# Substitutions in a minibinder against an IrrE N-terminal-like domain protein

Target sequence: MYSDRSITDNEHSVVFINKNLYGNAEDIVTALAHELGHIFHPTKSRRDVFNGEAYATINNIKIINEINKTGCYKIGVTAGKKTAVLYSQAYDKMLKTGNILQALKTIGHVYKCYETTNMGISYAEYYHADTSDCKK

Starting binder sequence: MKVDLELKIERTDDGKSIRLINLDTGESVEFKISLENAKEDFLEAAEEILEAVETDPKFSNADKSIYEALVLVKKAL

Backbone model:
């Protein structure tokens, strides 16, 4: 059975490293940084899944920013190209304002509406979430 | 299969341990954690995982990119 990228709340605290990442320490780093967020802040219910992914994304960005400060690495957040920009913007705003709750809401909404599974559908569709607040 | 994993890190069902699993061999190393101190417990476990990856022949085949990744993440936490 294939495992996608992260585990649902019923299976939280599990990290899978895909074999296609072998020889790619930077790709393993960003995957670990995301999934450790689920270990550090486990989500208990399906309705909290997007908040849990937002925490994992914040943890991802925090760790890769620390590593990238050395100047030796250019590690990206575990995300699609367009969503990665939006997550980084929300993170930077959080650092400036101190408002983690707003960052969680913003990142969770981006993840819900615009991030896709490896099957090419949105996470809103995958979890059968309400999409009325998702813009094209 | 693009979702076959070499290395799995999981928290045990009771929430009290982190397990590092070599998915090619099924061998694992397990470290106690508490929910309140999960980061510190992971840092201590990461030291033991890094030593095992460096010295255990069964980890050597997967080893350099995973070892480098664990070192970087541990330092950033």
């Amino acid at each position: 059975m294939y495992s996608d990228r992260s585990i649902t709340d019923n299976e939280h605290s599990v990290v899978f490293i895909n074999k296609n990442l072998y020889g790619n320490a930077e790709d393993i780093v960003t995957a670990l940084a995301h999934e450790l967020g689920h270990i550090f802040h486990p989500t208990k219910s399906r309705r909290d899944v997007f908040n849990g992914e937002a925490y994992a994304t914040i943890n991802n960005i925090k760790i890769i920013n620390e590593i990238n400060k050395t100047g030796c690495y250019k590690i990206g957040v575990t995300a699609g190209k367009k969503t990665a920009v939006l997550y980084s913007q929300a993170y930077d705003k959080m650092l400036k304002t101190g408002n983690i709750l707003q960052a969680l809401k913003t990142i969770g909404h981006v993840y819900k509406c615009y991030e896709t599974t490896n099957m090419g559908i949105s996470y809103a569709e995958y979890y059968h979430a309400d999409t009325s607040d998702c813009k094209k | 299969m693009k979702v076959d994993l070499e290395l799995k890190i999981e928290r045990t069902d009771d929430g009290k341990s982190i397990r590092l699993i070599n998915l090619d061999t099924g061998e694992s190393v397990e470290f106690k954690i508490s929910l309140e101190n999960a980061k510190e417990d992971f840092l201590e476990a990461a030291e033991e995982i890094l030593e095992a990856v460096e010295t255990d022949p069964k980890f050597s085949n997967a080893d350099k990119s995973i070892y480098e990744a664990l070192v970087l993440v541990k330092k950033a936490l």

The target sequence comes from an IrrE N-terminal-like domain-containing protein of *Commensalibacter communis*, and the binder has 77 residues. The site on the target includes a strand from Val14 to Ile17, hydrophobic helix residues such as Ile28, Val29, Leu36, Ile39, Phe40 and Ile67, and loop residues such as Pro42 and Tyr73.

All structures and binding outcomes here are computed predictions, not measurements. Each variant is made from the running best, initially the starting design, which has no reliable predicted placement on the target.

## L72D

If you tried L72D in the binder, what predicted outcome would you anticipate?

Result: A decline. Binder position 72 lies in the second helix, where the substitution trades a hydrophobic side chain for a charged one. Neither design docks convincingly, so contacts cannot explain the difference. Leu72 stays.

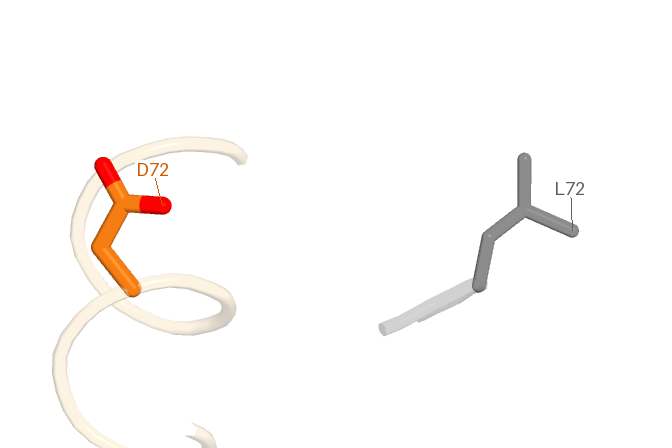
L72D, with the old binder laid onto the new pose and no target residue near enough to draw; close-ups show old side chains gray, new ones orange and target residues blue. Here and below, any dashes link polar atoms that lie close in one sampled model; only those that persist from model to model count as bonds in the text.

## L77N

Does L77N do anything to predicted binding at all?

Result: Yes, it weakens it. The binder's terminal leucine becomes a polar asparagine. Losing hydrophobic surface may matter, but the placement is uncertain both before and after. Leu77 stays.

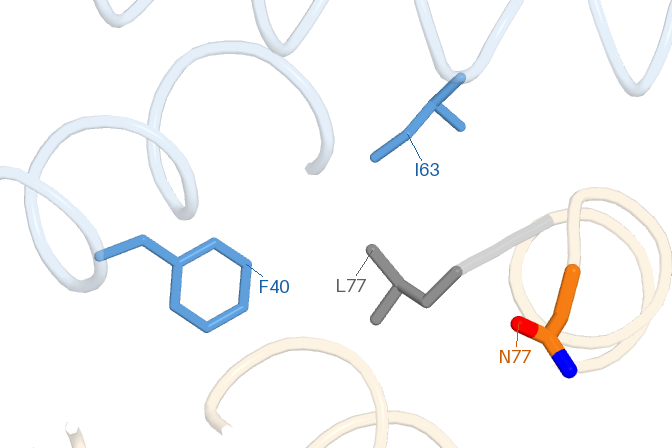
L77N with target Phe40 and Ile63.

## L72I

Would the L72I variant be expected to bind better or worse than the running best?

Result: Better, and it becomes the running best. The binder now has a credible pose, with its Ile72 against target Val29 and Tyr73. A hydrophobic side chain suits those neighbours, though without a reliable earlier pose the advantage over leucine is unexplained.

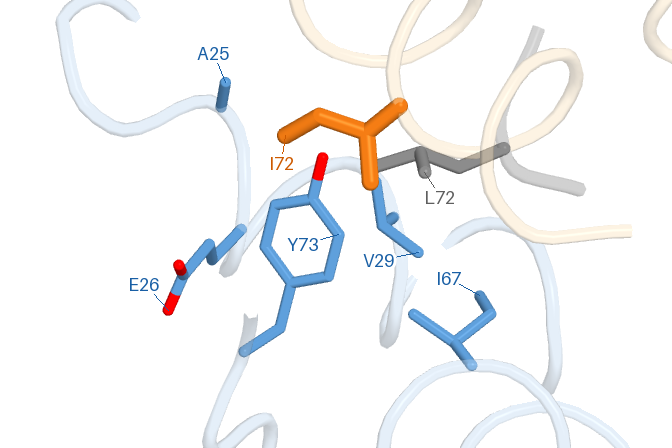
L72I with target Ala25, Glu26, Val29, Ile67 and Tyr73.

## L35Y, D41W and I72W

If you tried L35Y, D41W and I72W together, what would you expect for binding?

Result: A large predicted decline, so none is kept. Beforehand, binder Leu35 in a loop and Asp41 in the first helix both touch target Phe40, while binder Ile72 meets target Val29 and Tyr73. With three bulky aromatics added, the defined pose disappears. Crowding is plausible, but no single substitution can be blamed.

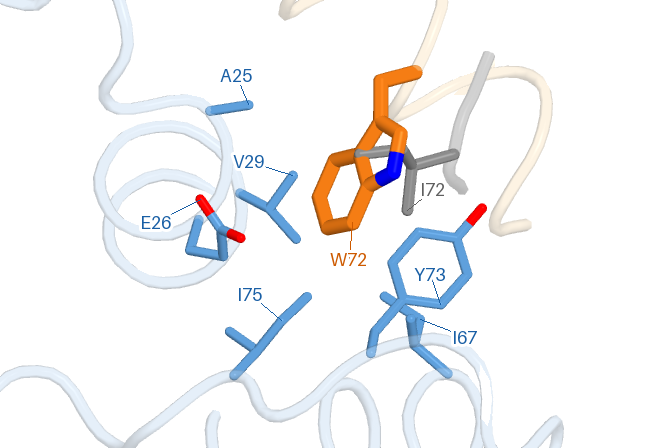
I72W with target residues including Val29, Ile67 and Tyr73.

## A69I

Does A69I change modelled binding at all?

Result: Yes, it weakens it greatly. Ala69, in the binder's second helix, rests against target Ala25 and Ile28; with isoleucine, the binder has no dependable placement. The helices probably approach too closely for a branched side chain. Ala69 stays.

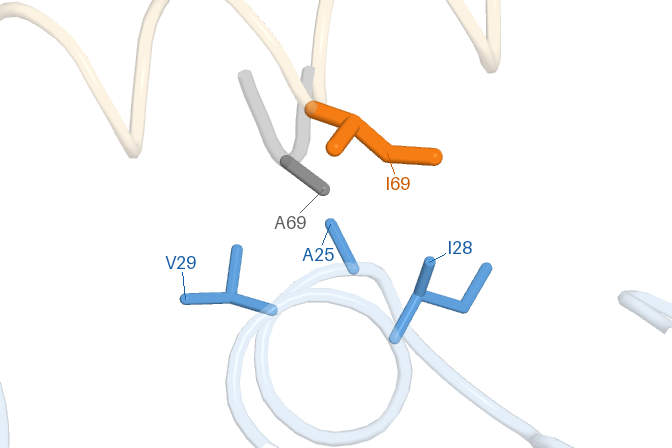
A69I with target Ala25, Ile28 and Val29.

## K16Y

Is the K16Y variant predicted to bind better or worse than the running best?

Result: Better, and K16Y is carried forward. Lys16, in the binder's second strand, has no lasting target contact, whereas tyrosine lies against target His38, Ile39 and Pro42. Its ring plausibly covers this largely nonpolar patch better than a flexible, charged lysine can.

The pose also shifts, which may contribute. Binder Asp4 gains a hydrogen bond to target Asn20, and binder Glu6 to target Asn18. Binder Ile9 loses its packing against target Val15, and binder Arg11 and Ile18 lose contact with target Ile39.

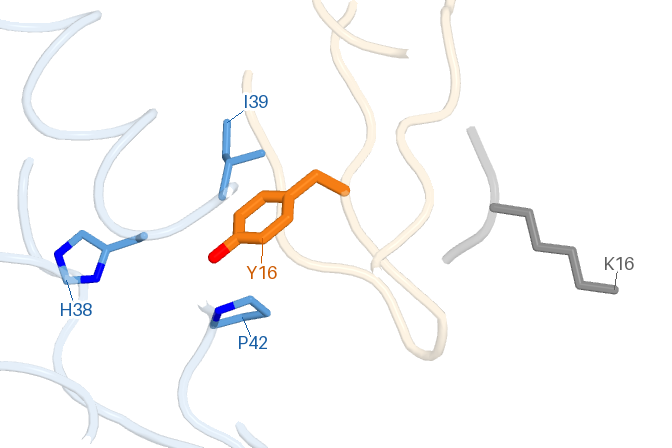
K16Y with target His38, Ile39 and Pro42, the old binder laid onto the new pose.

## R11F, I33R and L77Q

What predicted outcome would you anticipate from combining R11F, I33R and L77Q?

Result: A large decline, and the variant is dropped. In the binder's first strand, Arg11 pairs its backbone with target Ser13 and touches target Pro42; Phe11 loses the pairing and sits against target Ile39 and Pro42 in a shifted pose. Binder position 33, in the third strand, no longer grazes target Ile39, and binder Gln77 gives up leucine's packing against target Phe40 and Ile63. Lost pairing and lost hydrophobic contact could both matter, but their effects cannot be separated.

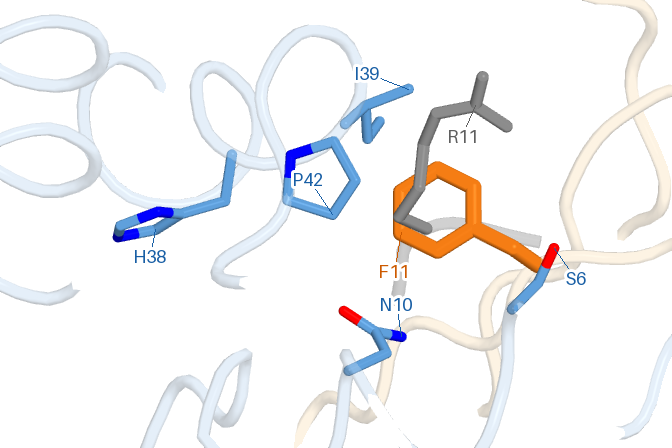
R11F with target residues including His38, Ile39 and Pro42, the old binder laid onto the new pose.

## A38P

Does A38P do anything to computed binding?

Result: Not really, it's neutral. Alanine and proline both contact target Ile39 and Phe40, although binder Arg11 loses touch with target Pro42. Binder position 38 lies near the start of the first helix, where proline is often tolerated. The running best is unchanged.

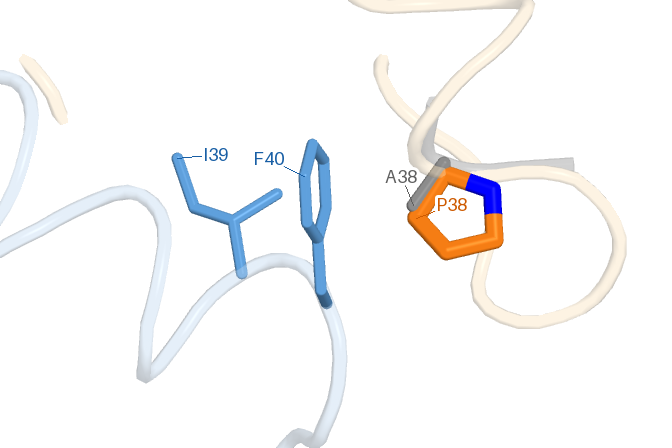
A38P with target Ile39 and Phe40.

## A52K

Would you expect the A52K variant to bind better or worse than the running best?

Result: Neither; the prediction is about the same. At this position in the binder's first helix, neither side chain steadily engages the target, which probably explains why the added charge is tolerated. Ala52 stays.

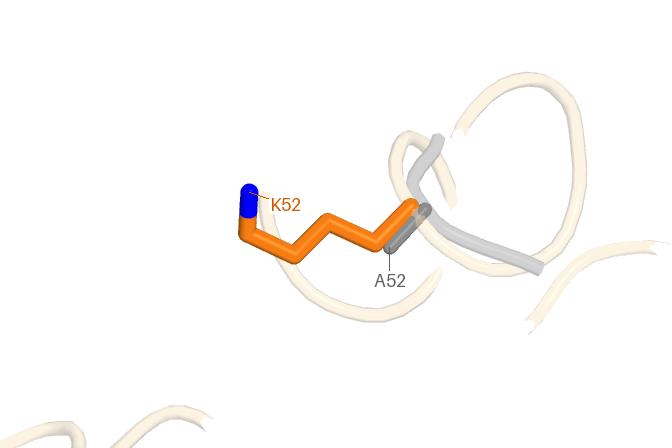
A52K, with no target residue near enough to draw.

## L35I

If you tried L35I, what would you anticipate for modelled binding?

Result: Essentially no change. Binder Leu35 touches target Pro42 from a loop, and isoleucine does not. Binder Arg11 and Tyr16 also lose contact with that proline, suggesting that covering it adds little. Leu35 stays.

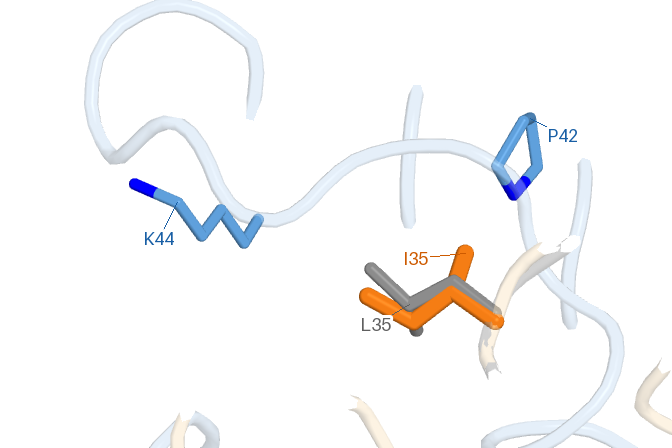
L35I with target Pro42 and Lys44.

## T12S, A69V and A76M

Do T12S, A69V and A76M together affect predicted binding?

Result: Yes, they weaken it sharply, and none is kept. Binder Thr12, in a loop, has no steady partner, but in the second helix Ala69 fits against target Ile28 and Val29, and Ala76 against target Glu66 and Ile67. The variant has no trustworthy pose. Enlarging the alanines may push the helix away, consistent with A69I, though no substitution is isolated here.

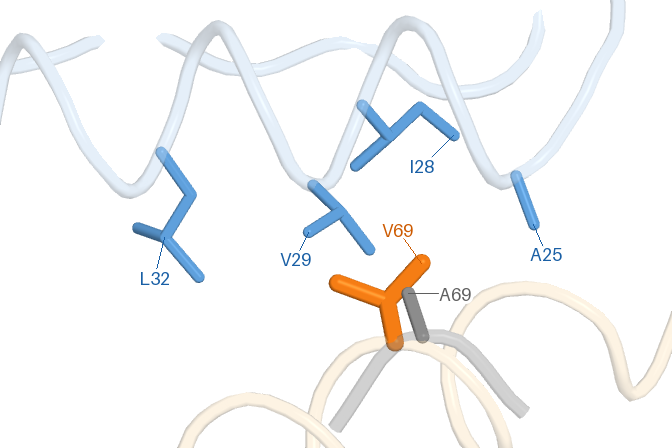
A69V with target Ala25, Ile28, Val29 and Leu32.

## L7I, I33F and F42Y

Is a variant with L7I, I33F and F42Y predicted to bind better or worse than the running best?

Result: Far worse, so it is set aside. Binder position 7 keeps its backbone hydrogen bond with target Ile17, binder Phe33 contacts target Ile39 more fully than isoleucine does, and binder Tyr42 meets target Leu36 as phenylalanine does. Losses elsewhere include the salt bridge from binder Asp63 to target Lys19. Burying tyrosine's hydroxyl might be costly, but the contacts do not clearly explain so large a drop.

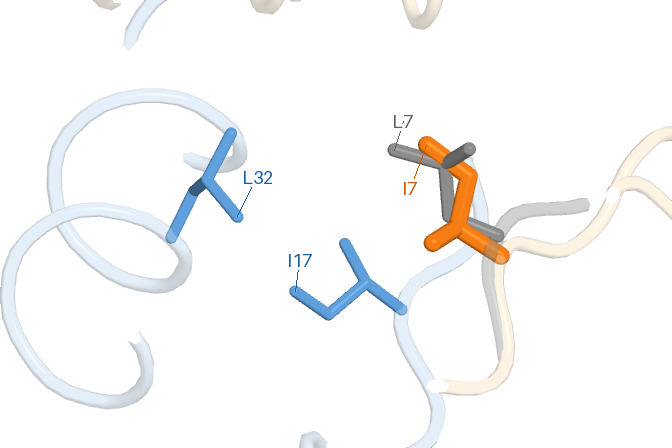
L7I with target Ile17 and Leu32.

## L7P

If you put L7P into the binder, what prediction would you anticipate?

Result: A steep decline. Leu7, in the binder's first strand, makes a backbone hydrogen bond with target Ile17, and with proline no reliable pose remains. Proline lacks an amide hydrogen and fits strands poorly, so it probably disrupts the pairing. Leu7 stays.

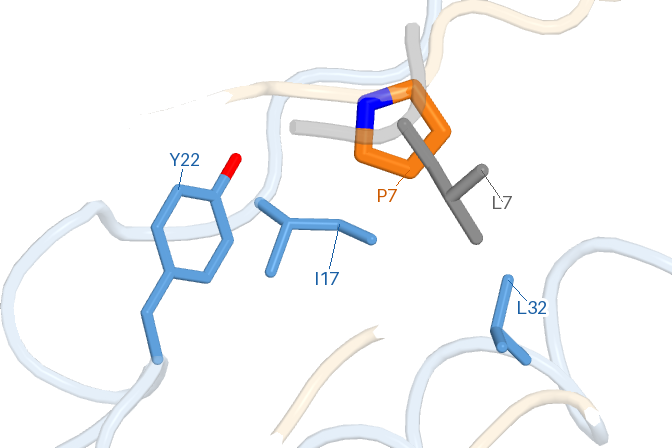
L7P with target Ile17, Tyr22 and Leu32.

## E10N

Does E10N make any difference to predicted binding?

Result: Not really. At this position in the binder's first strand, glutamate and asparagine both lie against target Val14, so the charge appears dispensable. Elsewhere, binder Tyr16 loses contact with target His38 and Pro42, while binder Phe42 gains target Phe40. Glu10 stays.

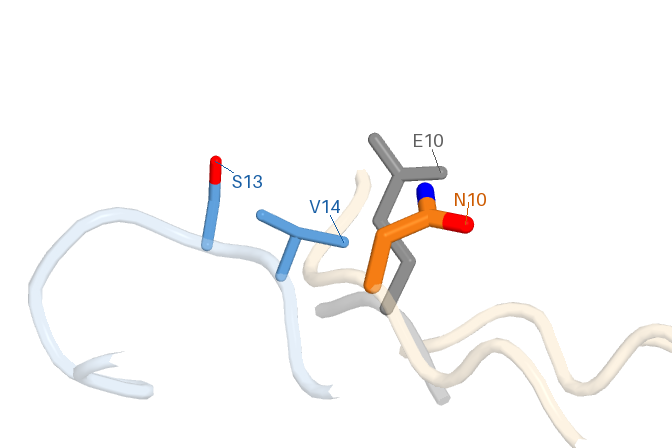
E10N with target Ser13 and Val14.

## F42K

Would the F42K variant be expected to bind better or worse than the running best?

Result: Much worse. Phe42, in the binder's first helix, presses against target Leu36, and the lysine variant cannot be placed with confidence. A charge probably suits this hydrophobic contact poorly, and losing the ring may also disturb the binder's fold. Phe42 stays.

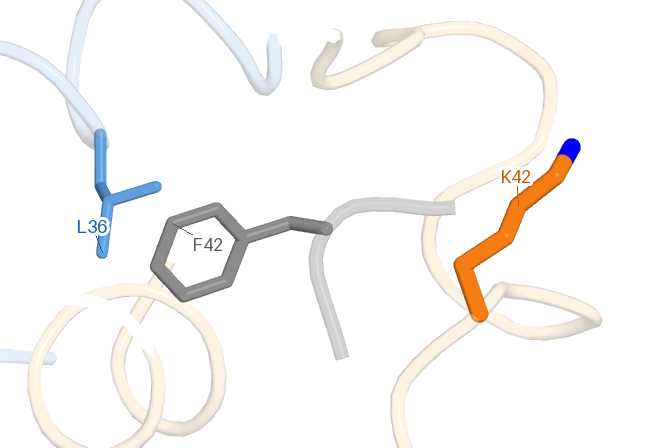
F42K with target Leu36, the variant laid onto the earlier design's pose.

## K8Q, F42I and S65K

What would you anticipate for computed binding with K8Q, F42I and S65K?

Result: A large decline, and none is kept. In the running best, binder Lys8 lies across target Val14 and Phe16, binder Phe42 meets target Leu36, and binder Ser65, in the second helix, brushes target Lys19, Ala25 and Ile28. The variant has no settled placement. Losing the ring or putting a lysine near target Lys19 could hurt, but the cause is unresolved.

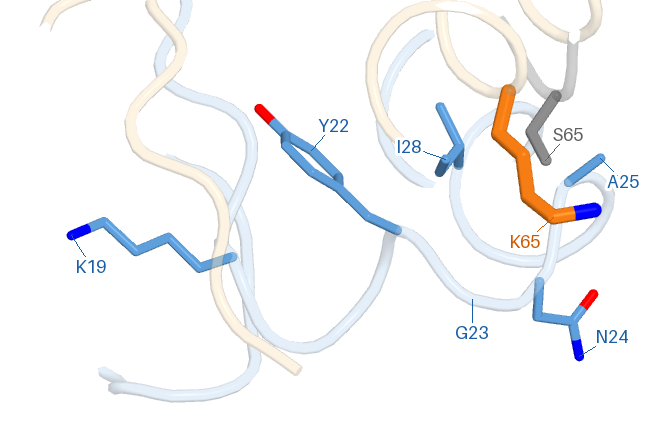
S65K with target residues including Lys19, Ala25 and Ile28.

## E6R

Does E6R do anything to modelled binding?

Result: Yes, it weakens it. Glu6, in the binder's first strand, contacts target Phe16 and hydrogen-bonds to target Asn18. Arginine keeps only the phenylalanine contact, suggesting that a hydrogen-bond acceptor is useful here. Glu6 stays.

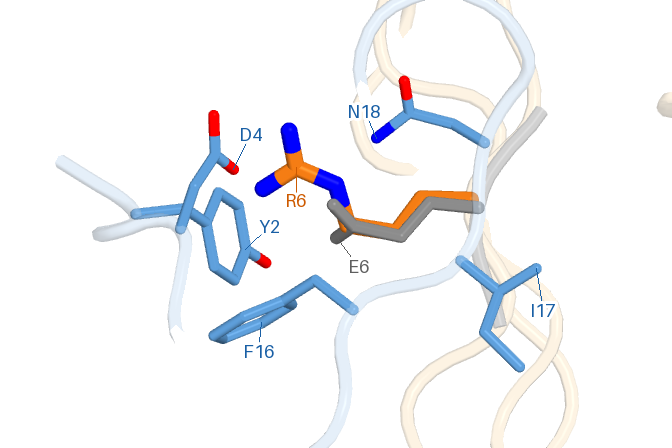
E6R with target residues including Phe16, Ile17 and Asn18.

## K2L, A38P and I72L

Is a variant with K2L, A38P and I72L predicted to bind better or worse than the running best?

Result: Far better, and all three are carried forward. Binder position 2, in a loop, has no steady target contact before or after. Binder Pro38 keeps alanine's contacts with target Ile39 and Phe40. Binder Leu72 still meets target Val29 and Tyr73, but exchanges target Cys72 for Ile67.

Leucine may fit this pose better, yet it cannot take the credit alone: isoleucine is favored in the starting design, A38P by itself is neutral, and K2L is never tested separately. The effects may depend on the surrounding sequence.

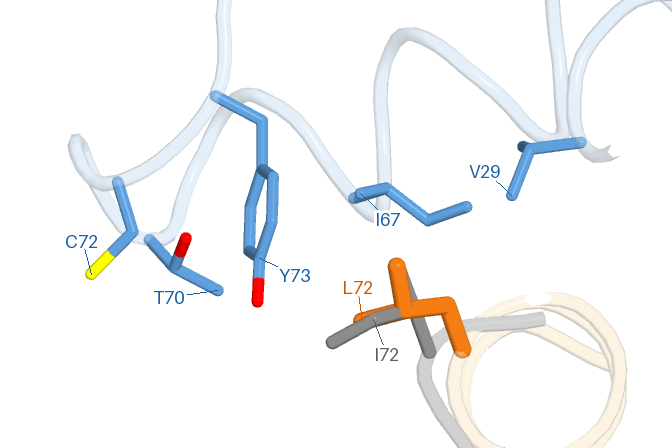
I72L with target Val29, Ile67, Thr70, Cys72 and Tyr73.

## What the predictions favor

The best design overall carries K2L, K16Y and A38P, with position 72 back at leucine, and is predicted to bind far better than the start.

Final binder sequence: MLVDLELKIERTDDGYSIRLINLDTGESVEFKISLENPKEDFLEAAEEILEAVETDPKFSNADKSIYEALVLVKKAL

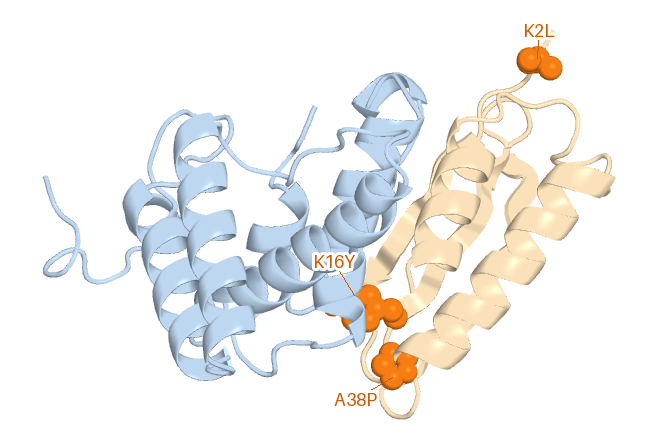
The final complex, with the target pale blue, the binder pale orange and side chains that differ from the start as orange spheres.

The predictions favor a binder strand that pairs with the target's: binder Leu7, Ile9 and Arg11 form backbone hydrogen bonds with target Ile17, Val15 and Ser13, respectively. Polar contacts accompany it, from binder Glu6 to target Asn18 and from binder Asp63 to target Lys19.

They also favor hydrophobic cover for the target's helices. Binder Tyr16 lies against target Ile39 and hydrogen-bonds to the backbone of target His38, binder Phe42 meets target Leu36, and binder Leu77 meets target Phe40 and Ile63. Near target Val29, size appears to matter: the binder does best with alanine at 69 and leucine or isoleucine at 72. Binder positions 10, 35, 38 and 52 tolerate the single substitutions tried.

In the binder, the predictions argue against proline within the paired strand, arginine at 6, a larger side chain at 69, lysine at 42, aspartate at 72 and a polar amide at 77.